Interviewer: A phenylalanine on a helix of the target, a bacterial serine acetyltransferase, meets both helices of a 78-residue minibinder.

The target, possibly one domain of the enzyme: MIMSCGKGNLEITYADVMRWGFRSKLGGKWGIILYLLSFYKEFRNLMIYRIRKRSVLLSYFFRIIYPPSQTLYIHTEKIGKGLFIQHGFATIIAAKEIGEYCHINQQVTIGFKGKDAPTIGNRVVIYAGAIVVGDVTLGDHCIVGAGAVVTKDVPPGAVVVGNPARIIRYVEGYSEKG

The starting binder: HHHNHRRLRRLLRRLTRFVYRHHRDARAHVAERMRDVEDDGGDPEAAAEVEQMARNAEENKRRILRILSAIARRLDRA

A model of the two together, with the target as the first chain:
Amino acid sequence: MIMSCGKGNLEITYADVMRWGFRSKLGGKWGIILYLLSFYKEFRNLMIYRIRKRSVLLSYFFRIIYPPSQTLYIHTEKIGKGLFIQHGFATIIAAKEIGEYCHINQQVTIGFKGKDAPTIGNRVVIYAGAIVVGDVTLGDHCIVGAGAVVTKDVPPGAVVVGNPARIIRYVEGYSEKG
Amino acid sequence: HHHNHRRLRRLLRRLTRFVYRHHRDARAHVAERMRDVEDDGGDPEAAAEVEQMARNAEENKRRILRILSAIARRLDRA
């Protein structure tokens, strides 16, 4: 079913599986994948996205067996490995690109403003209800707080909240100057 | 008699048994998860998440079984 994703896609998919998988009975990677596909519609959305990069036809047949969440939309040209979409309902993920090991909650809007789209770095966390649209860059390790409306670039490691989003602190090892 | 037809029927029966076994295991897992929620004070959001997991798994089981049944009907018509 996820039969031939290619070798690069296998590494990316394995990272996704390990990030999402955890409470399965650990029957190897196939046991964890089957567990996630059975229980989590949003994991199906991510797998369909990954499969489509290799084969549109295979992604079509995968959707027949594992219908995805109809309220999660993923339209981003490049998404790094280990994306975790927690809960994920009513969420739009339409960025120019997304780095590795990001975390996105439910009711998040990441999207275009005209033809401009966000660029999201590595290990970014975007909490529930946040809005990130247009030509903004989210730096590595930054955290977008629940309900935040991002109107400007967010520096690496910055924690932003509110509407419009403002920096309230930096994560360990980061500061305004580096 | 059709040798490939018989092999495909055996495969469908094996797949059907696998789907039932997997779903039995999924139901056991859901029951374990619900006991954990109850032991942790019965958090309503955690309970709702486990119930959603149960619905997703049951829906997927029914869908896969319908697909396998449809394939089996086509084989019987041939």

How do they fit together?

Designer: That residue is the target's F39, surrounded by binder A26, H29, V30, M53, N56 and A57. The binder's first helix also lies against target L34 and Y35, while its second reaches K41 and the stretch from I64 to P67. All structures and effects here come from prediction, and none is confirmed by experiment. Each variant is compared with the parent sequence, the best design up to that point.

Interviewer: Binder N56 rests against target F39 and K41 and hydrogen-bonds to the F39 backbone. What does N56Y do?

Designer: It brings a large predicted loss, and the binder cannot be placed reliably. Tyrosine probably cannot reproduce the short amide's bond to the backbone.

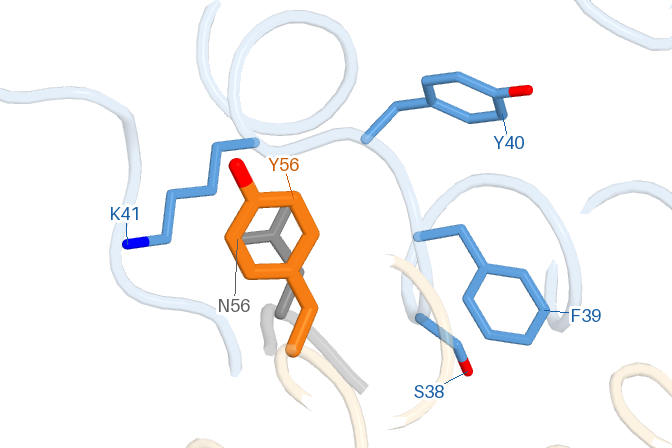
N56Y near target S38, F39, Y40 and K41, with the old side chain gray, the new one orange and target residues blue. Throughout, dashed lines are the polar contacts of just the one model drawn; the text counts only contacts that most of the models share.

Interviewer: M53F puts a ring where the binder's methionine lies against target F39 and Y40. What happens?

Designer: The modelled interface deteriorates sharply, leaving no dependable binding arrangement. A flexible methionine may fit beside those aromatics where a rigid ring cannot.

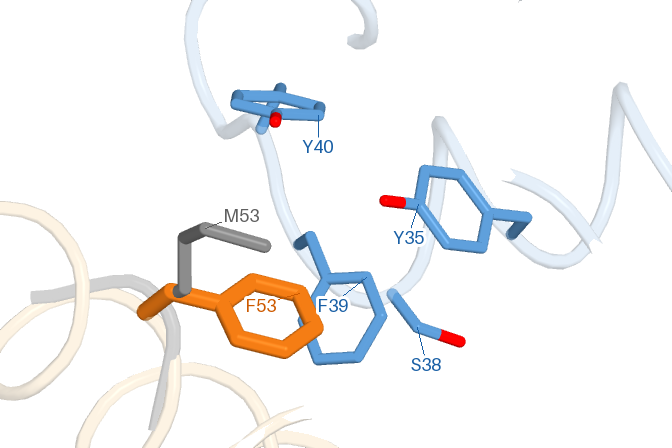
M53F, laid onto the parent's pose, with target Y35, S38, F39 and Y40.

Interviewer: Binder R33 sits near another positive charge, target R23. What about R33A?

Designer: That variant is expected to be a much weaker binder, and its placement is uncertain. Removing a possible repulsion should help, so the contacts don't explain this.

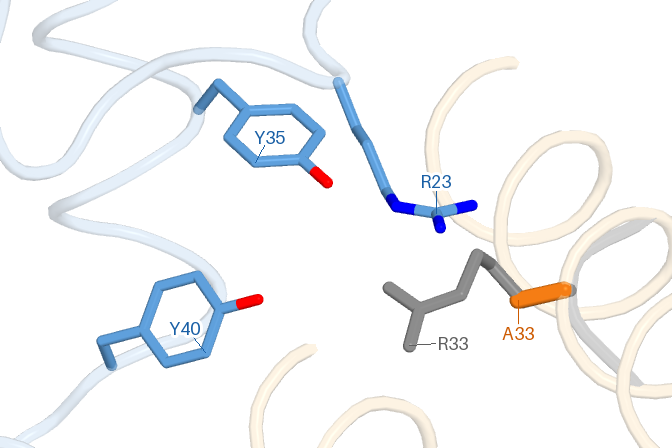
R33A, laid onto the parent's pose, with target R23, Y35 and Y40.

Interviewer: In the second helix, binder R63 hydrogen-bonds to the target's I64 backbone and leans on P67. How does R63K fare?

Designer: It is computed to be strongly unfavorable, with no trustworthy pose. Lysine keeps the charge, so arginine's reach and flat, hydrogen-bonding tip are probably what matter.

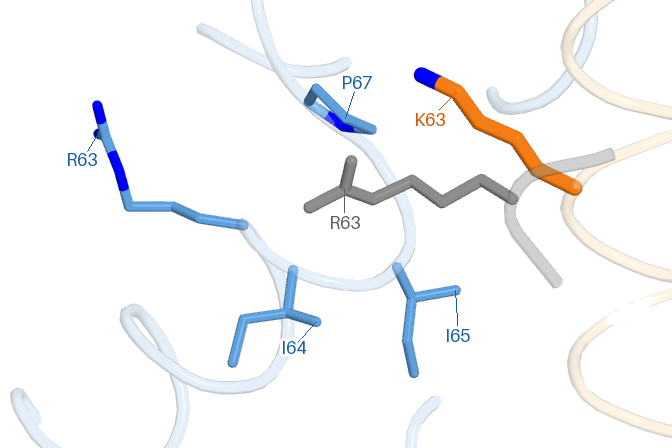
R63K with target R63, I64, I65 and P67.

Interviewer: E49L changes a binder glutamate that only grazes target H87. What follows?

Designer: A large predicted loss, with the docking left in doubt. So faint a contact hardly accounts for it, though an exposed leucine may suit this spot poorly.

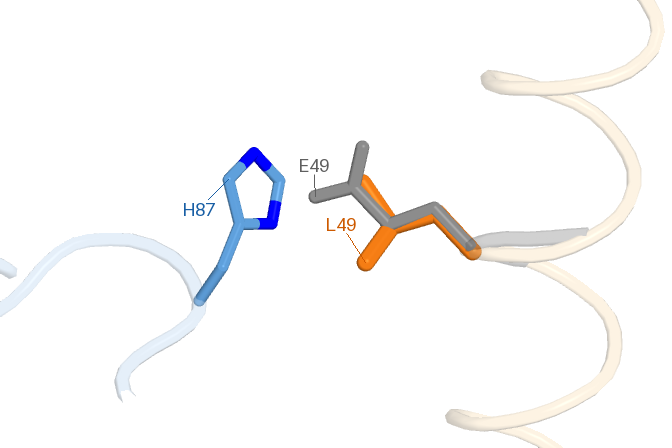
E49L, laid onto the parent's pose, with target H87.

Interviewer: Binder I67 just brushes target I64. And with I67F?

Designer: The modelled interface gets much worse. The phenylalanine makes no consistent contact with the target, so its extra bulk apparently adds no useful packing.

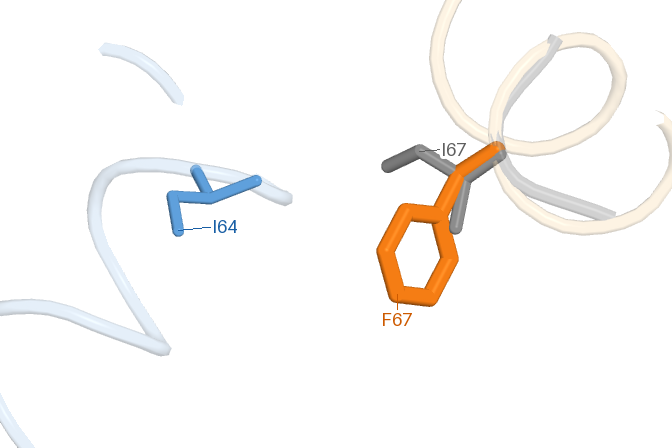
I67F with target I64.

Interviewer: In the first helix, binder H22 lies against target L34 and hydrogen-bonds to S38. What comes of H22M?

Designer: Much weaker binding is expected, and the prediction settles on no clear arrangement. Methionine could cover the leucine, but it is a poor partner for the serine hydroxyl.

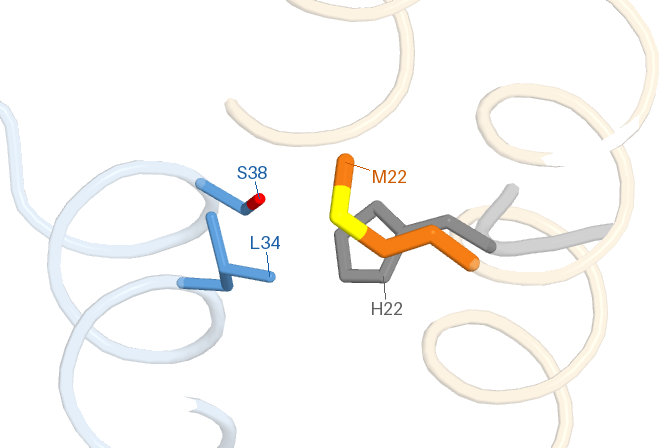
H22M with target L34 and S38.

Interviewer: E59M replaces the binder glutamate that forms a salt bridge with target K41. What is the effect?

Designer: The mutation is computed to be very unfavorable, and the complex becomes uncertain. A neutral side chain cannot balance the lysine's charge, which is the likely cost.

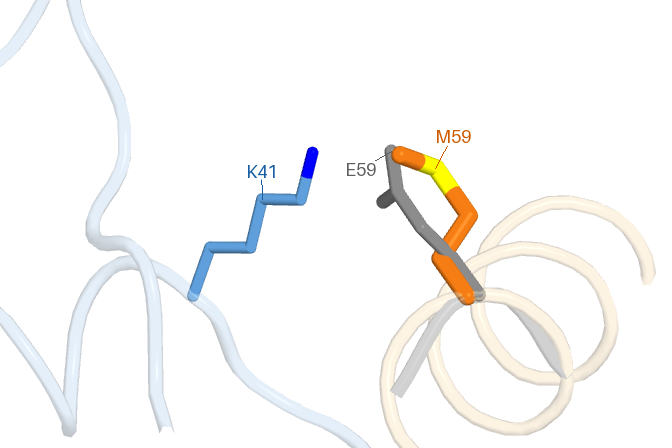
E59M, laid onto the parent's pose, with target K41.

Interviewer: Back at binder M53, against target F39 and Y40, how does M53Q do?

Designer: It gives a predicted loss, though a smaller one than M53F. Glutamine still packs against both rings and adds a hydrogen bond to Y40. With both mutations in view, this spot seems to prefer a side chain that is flexible and nonpolar.

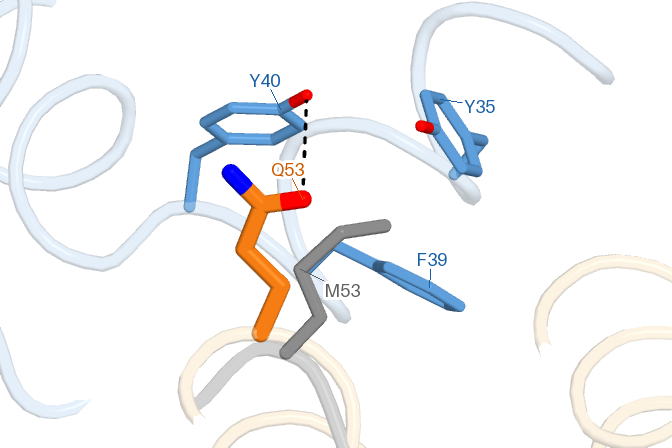
M53Q with target Y35, F39 and Y40.

Interviewer: What if binder H22, with its contact to target L34 and bond to S38, takes the mutation H22L?

Designer: The modelled interface deteriorates badly, and no pose is convincing. Like methionine, leucine offers only a greasy surface, suggesting that histidine's polar ring is needed beside S38.

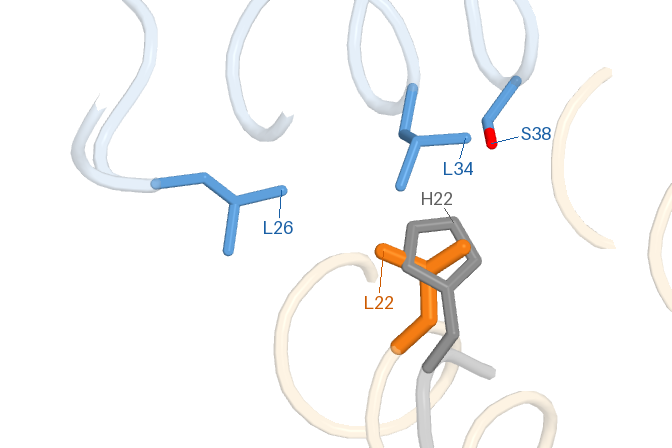
H22L with target L26, L34 and S38.

Interviewer: R33E reverses the binder's charge next to target R23. How does that turn out?

Designer: As another large predicted loss, without a reliable placement. Neither removing nor reversing the charge helps, so the arginine may have a role that its target contacts don't reveal, perhaps within the binder itself.

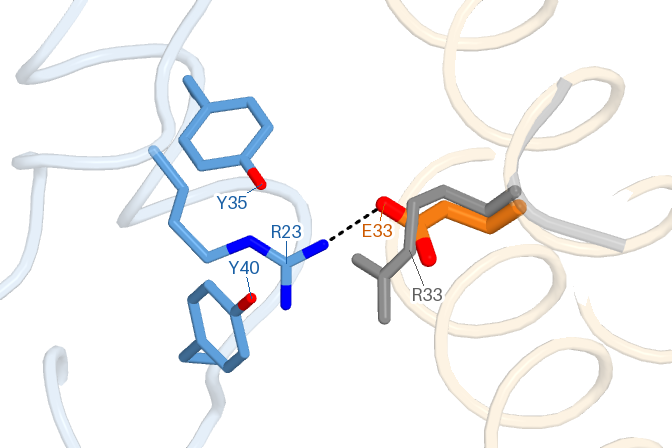
R33E, laid onto the parent's pose, with target R23, Y35 and Y40.

Interviewer: And N56K, at the binder asparagine that bonds to the target's F39 backbone and touches K41?

Designer: It is expected to bind far more weakly, in no well-defined position. Lysine would bring a positive charge near K41, but since tyrosine also fares badly, losing the compact amide is the likelier shared cause.

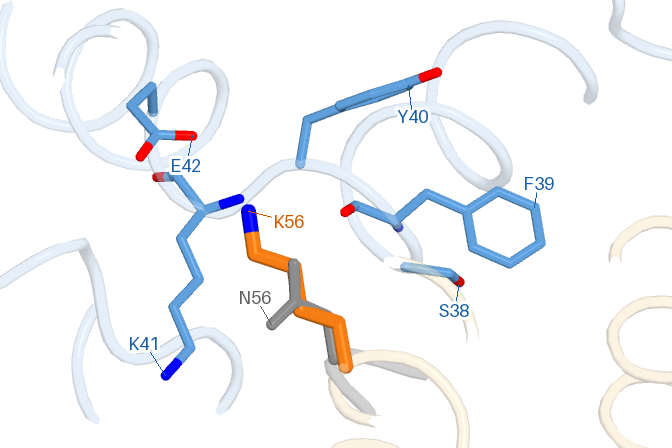
N56K, laid onto the parent's pose, with target S38, F39, Y40, K41 and E42.

Interviewer: R63S shortens the binder arginine that reaches the target's I64 backbone and P67. What is predicted?

Designer: A large loss. Serine only skims target I64, I65 and P67, the hydrogen bond disappears, and binder F18 comes away from target L34. As with lysine, arginine's long reach to that backbone seems hard to replace.

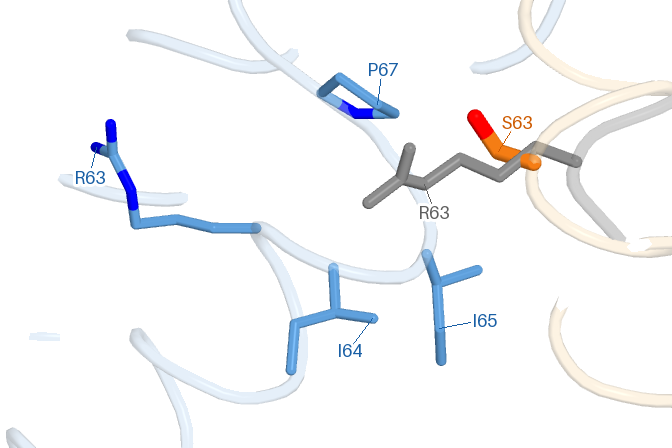
R63S with target R63, I64, I65 and P67.

Interviewer: The binder's own I64 packs against target I65. What does I64Q do?

Designer: The modelled interface improves, and this variant becomes the parent sequence. Glutamine itself only lightly touches target I65 and Y66. Elsewhere, binder H22 and A26 now lie against target Y35, H29 gives up its packing and hydrogen bond there, and R33 is no longer close to target R23. The gain may come from the binder settling differently, more than from the glutamine's own contacts.

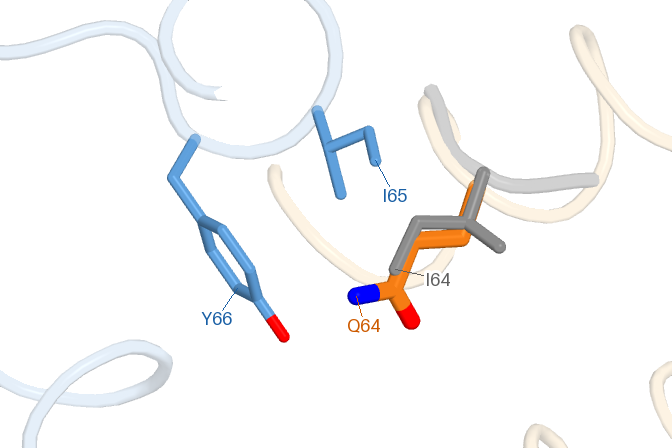
I64Q with target I65 and Y66.

Interviewer: In this parent, binder N56 still bonds to the target's F39 backbone and sits against F39 and K41. How does N56Y behave here?

Designer: Again it is computed to be highly unfavorable, and the pose is unresolved. The preference for asparagine appears to hold in both backgrounds.

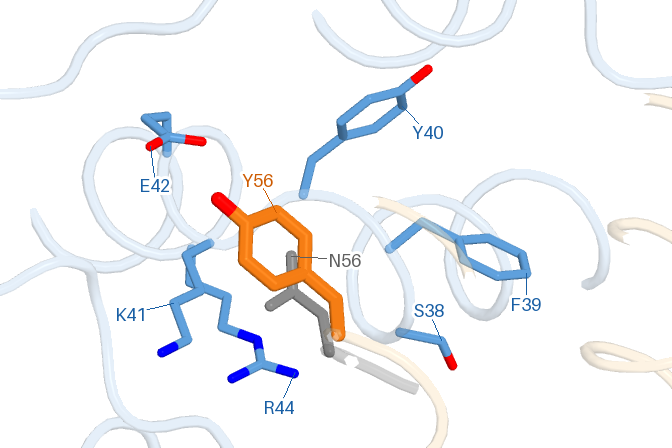
N56Y with target S38, F39, Y40, K41, E42 and R44.

Interviewer: Binder E58 has no lasting contact with the target. What about E58R?

Designer: The variant is expected to be a stronger binder, so the parent sequence now carries I64Q/E58R. The arginine makes no regular target contact either, so the interface offers no explanation. An effect on the binder's helix or overall charge is possible.

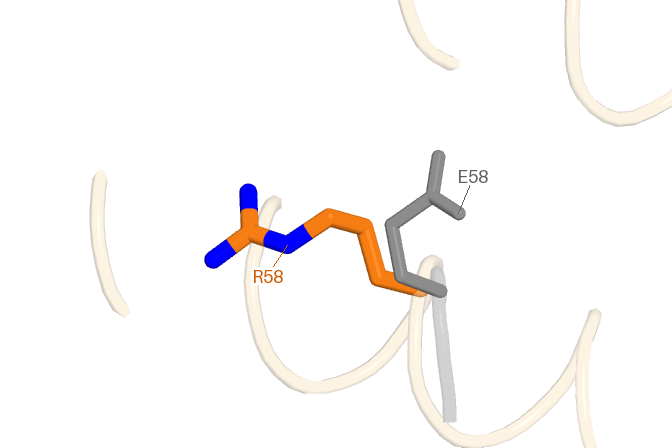
E58R, with no target residue close enough to be drawn.

Interviewer: Binder N60 hydrogen-bonds to the target's I65 backbone and rests on Y66. What happens with N60S?

Designer: The modelled interface deteriorates greatly. Serine keeps the Y66 contact but loses the bond, probably because it is too short. Binder H22, D25 and A26 leave target Y35 as H29 returns to it. Binder E59 gains a contact with target P67, and N56 a backbone hydrogen bond with target R44, but these evidently don't compensate.

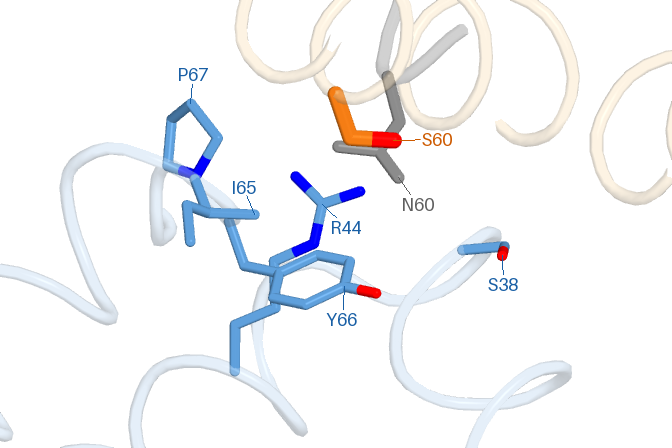
N60S with target S38, R44, I65, Y66 and P67.

Interviewer: Q52E alters a binder glutamine at the very edge of target F39. What does it change?

Designer: The prediction is essentially level, and the parent sequence stays. Glutamate has no persistent target contact, so the glutamine's faint one probably contributes little.

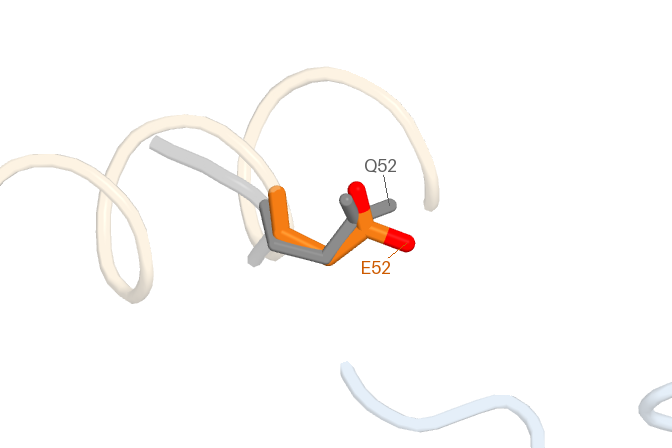
Q52E, with no target residue close enough to be drawn.

Interviewer: Which design comes out best overall?

Designer: The one carrying I64Q/E58R, a large predicted gain over the start, with a confidently modelled interface.

Its sequence: HHHNHRRLRRLLRRLTRFVYRHHRDARAHVAERMRDVEDDGGDPEAAAEVEQMARNARENKRRQLRILSAIARRLDRA

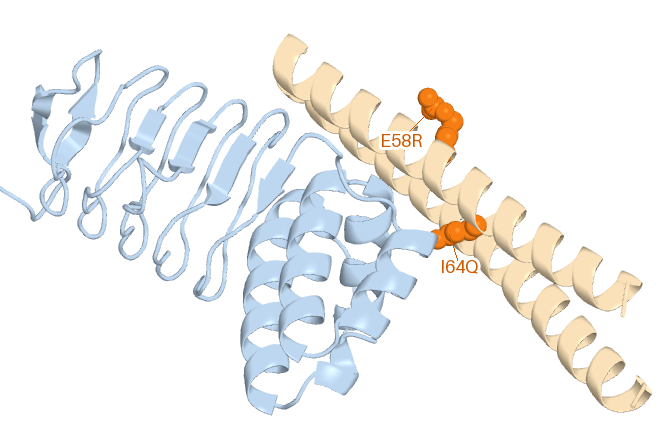
The whole final complex, with the target pale blue, the binder pale orange and the side chains that differ from the start as orange spheres.

Interviewer: What does this target want from a binder?

Designer: The predictions favor a close fit around target F39, with flexible, nonpolar methionine at binder position 53. Binder A26, H29, V30 and A57 complete that enclosure, though they are not varied here. Around it, the predictions favor polar side chains of the right length: binder N56, N60 and R63 bonding to the target backbone at F39, I65 and I64 respectively, binder H22 bonding to target S38, and binder E59 pairing with target K41.

They also favor glutamine at binder position 64 and arginine at 58, for reasons that seem indirect, and keeping binder R33 and E49. They disfavor aromatic bulk at binder positions 53, 56 and 67, swapping the polar contacts for greasy side chains, and shortening the residues that reach the target's backbone.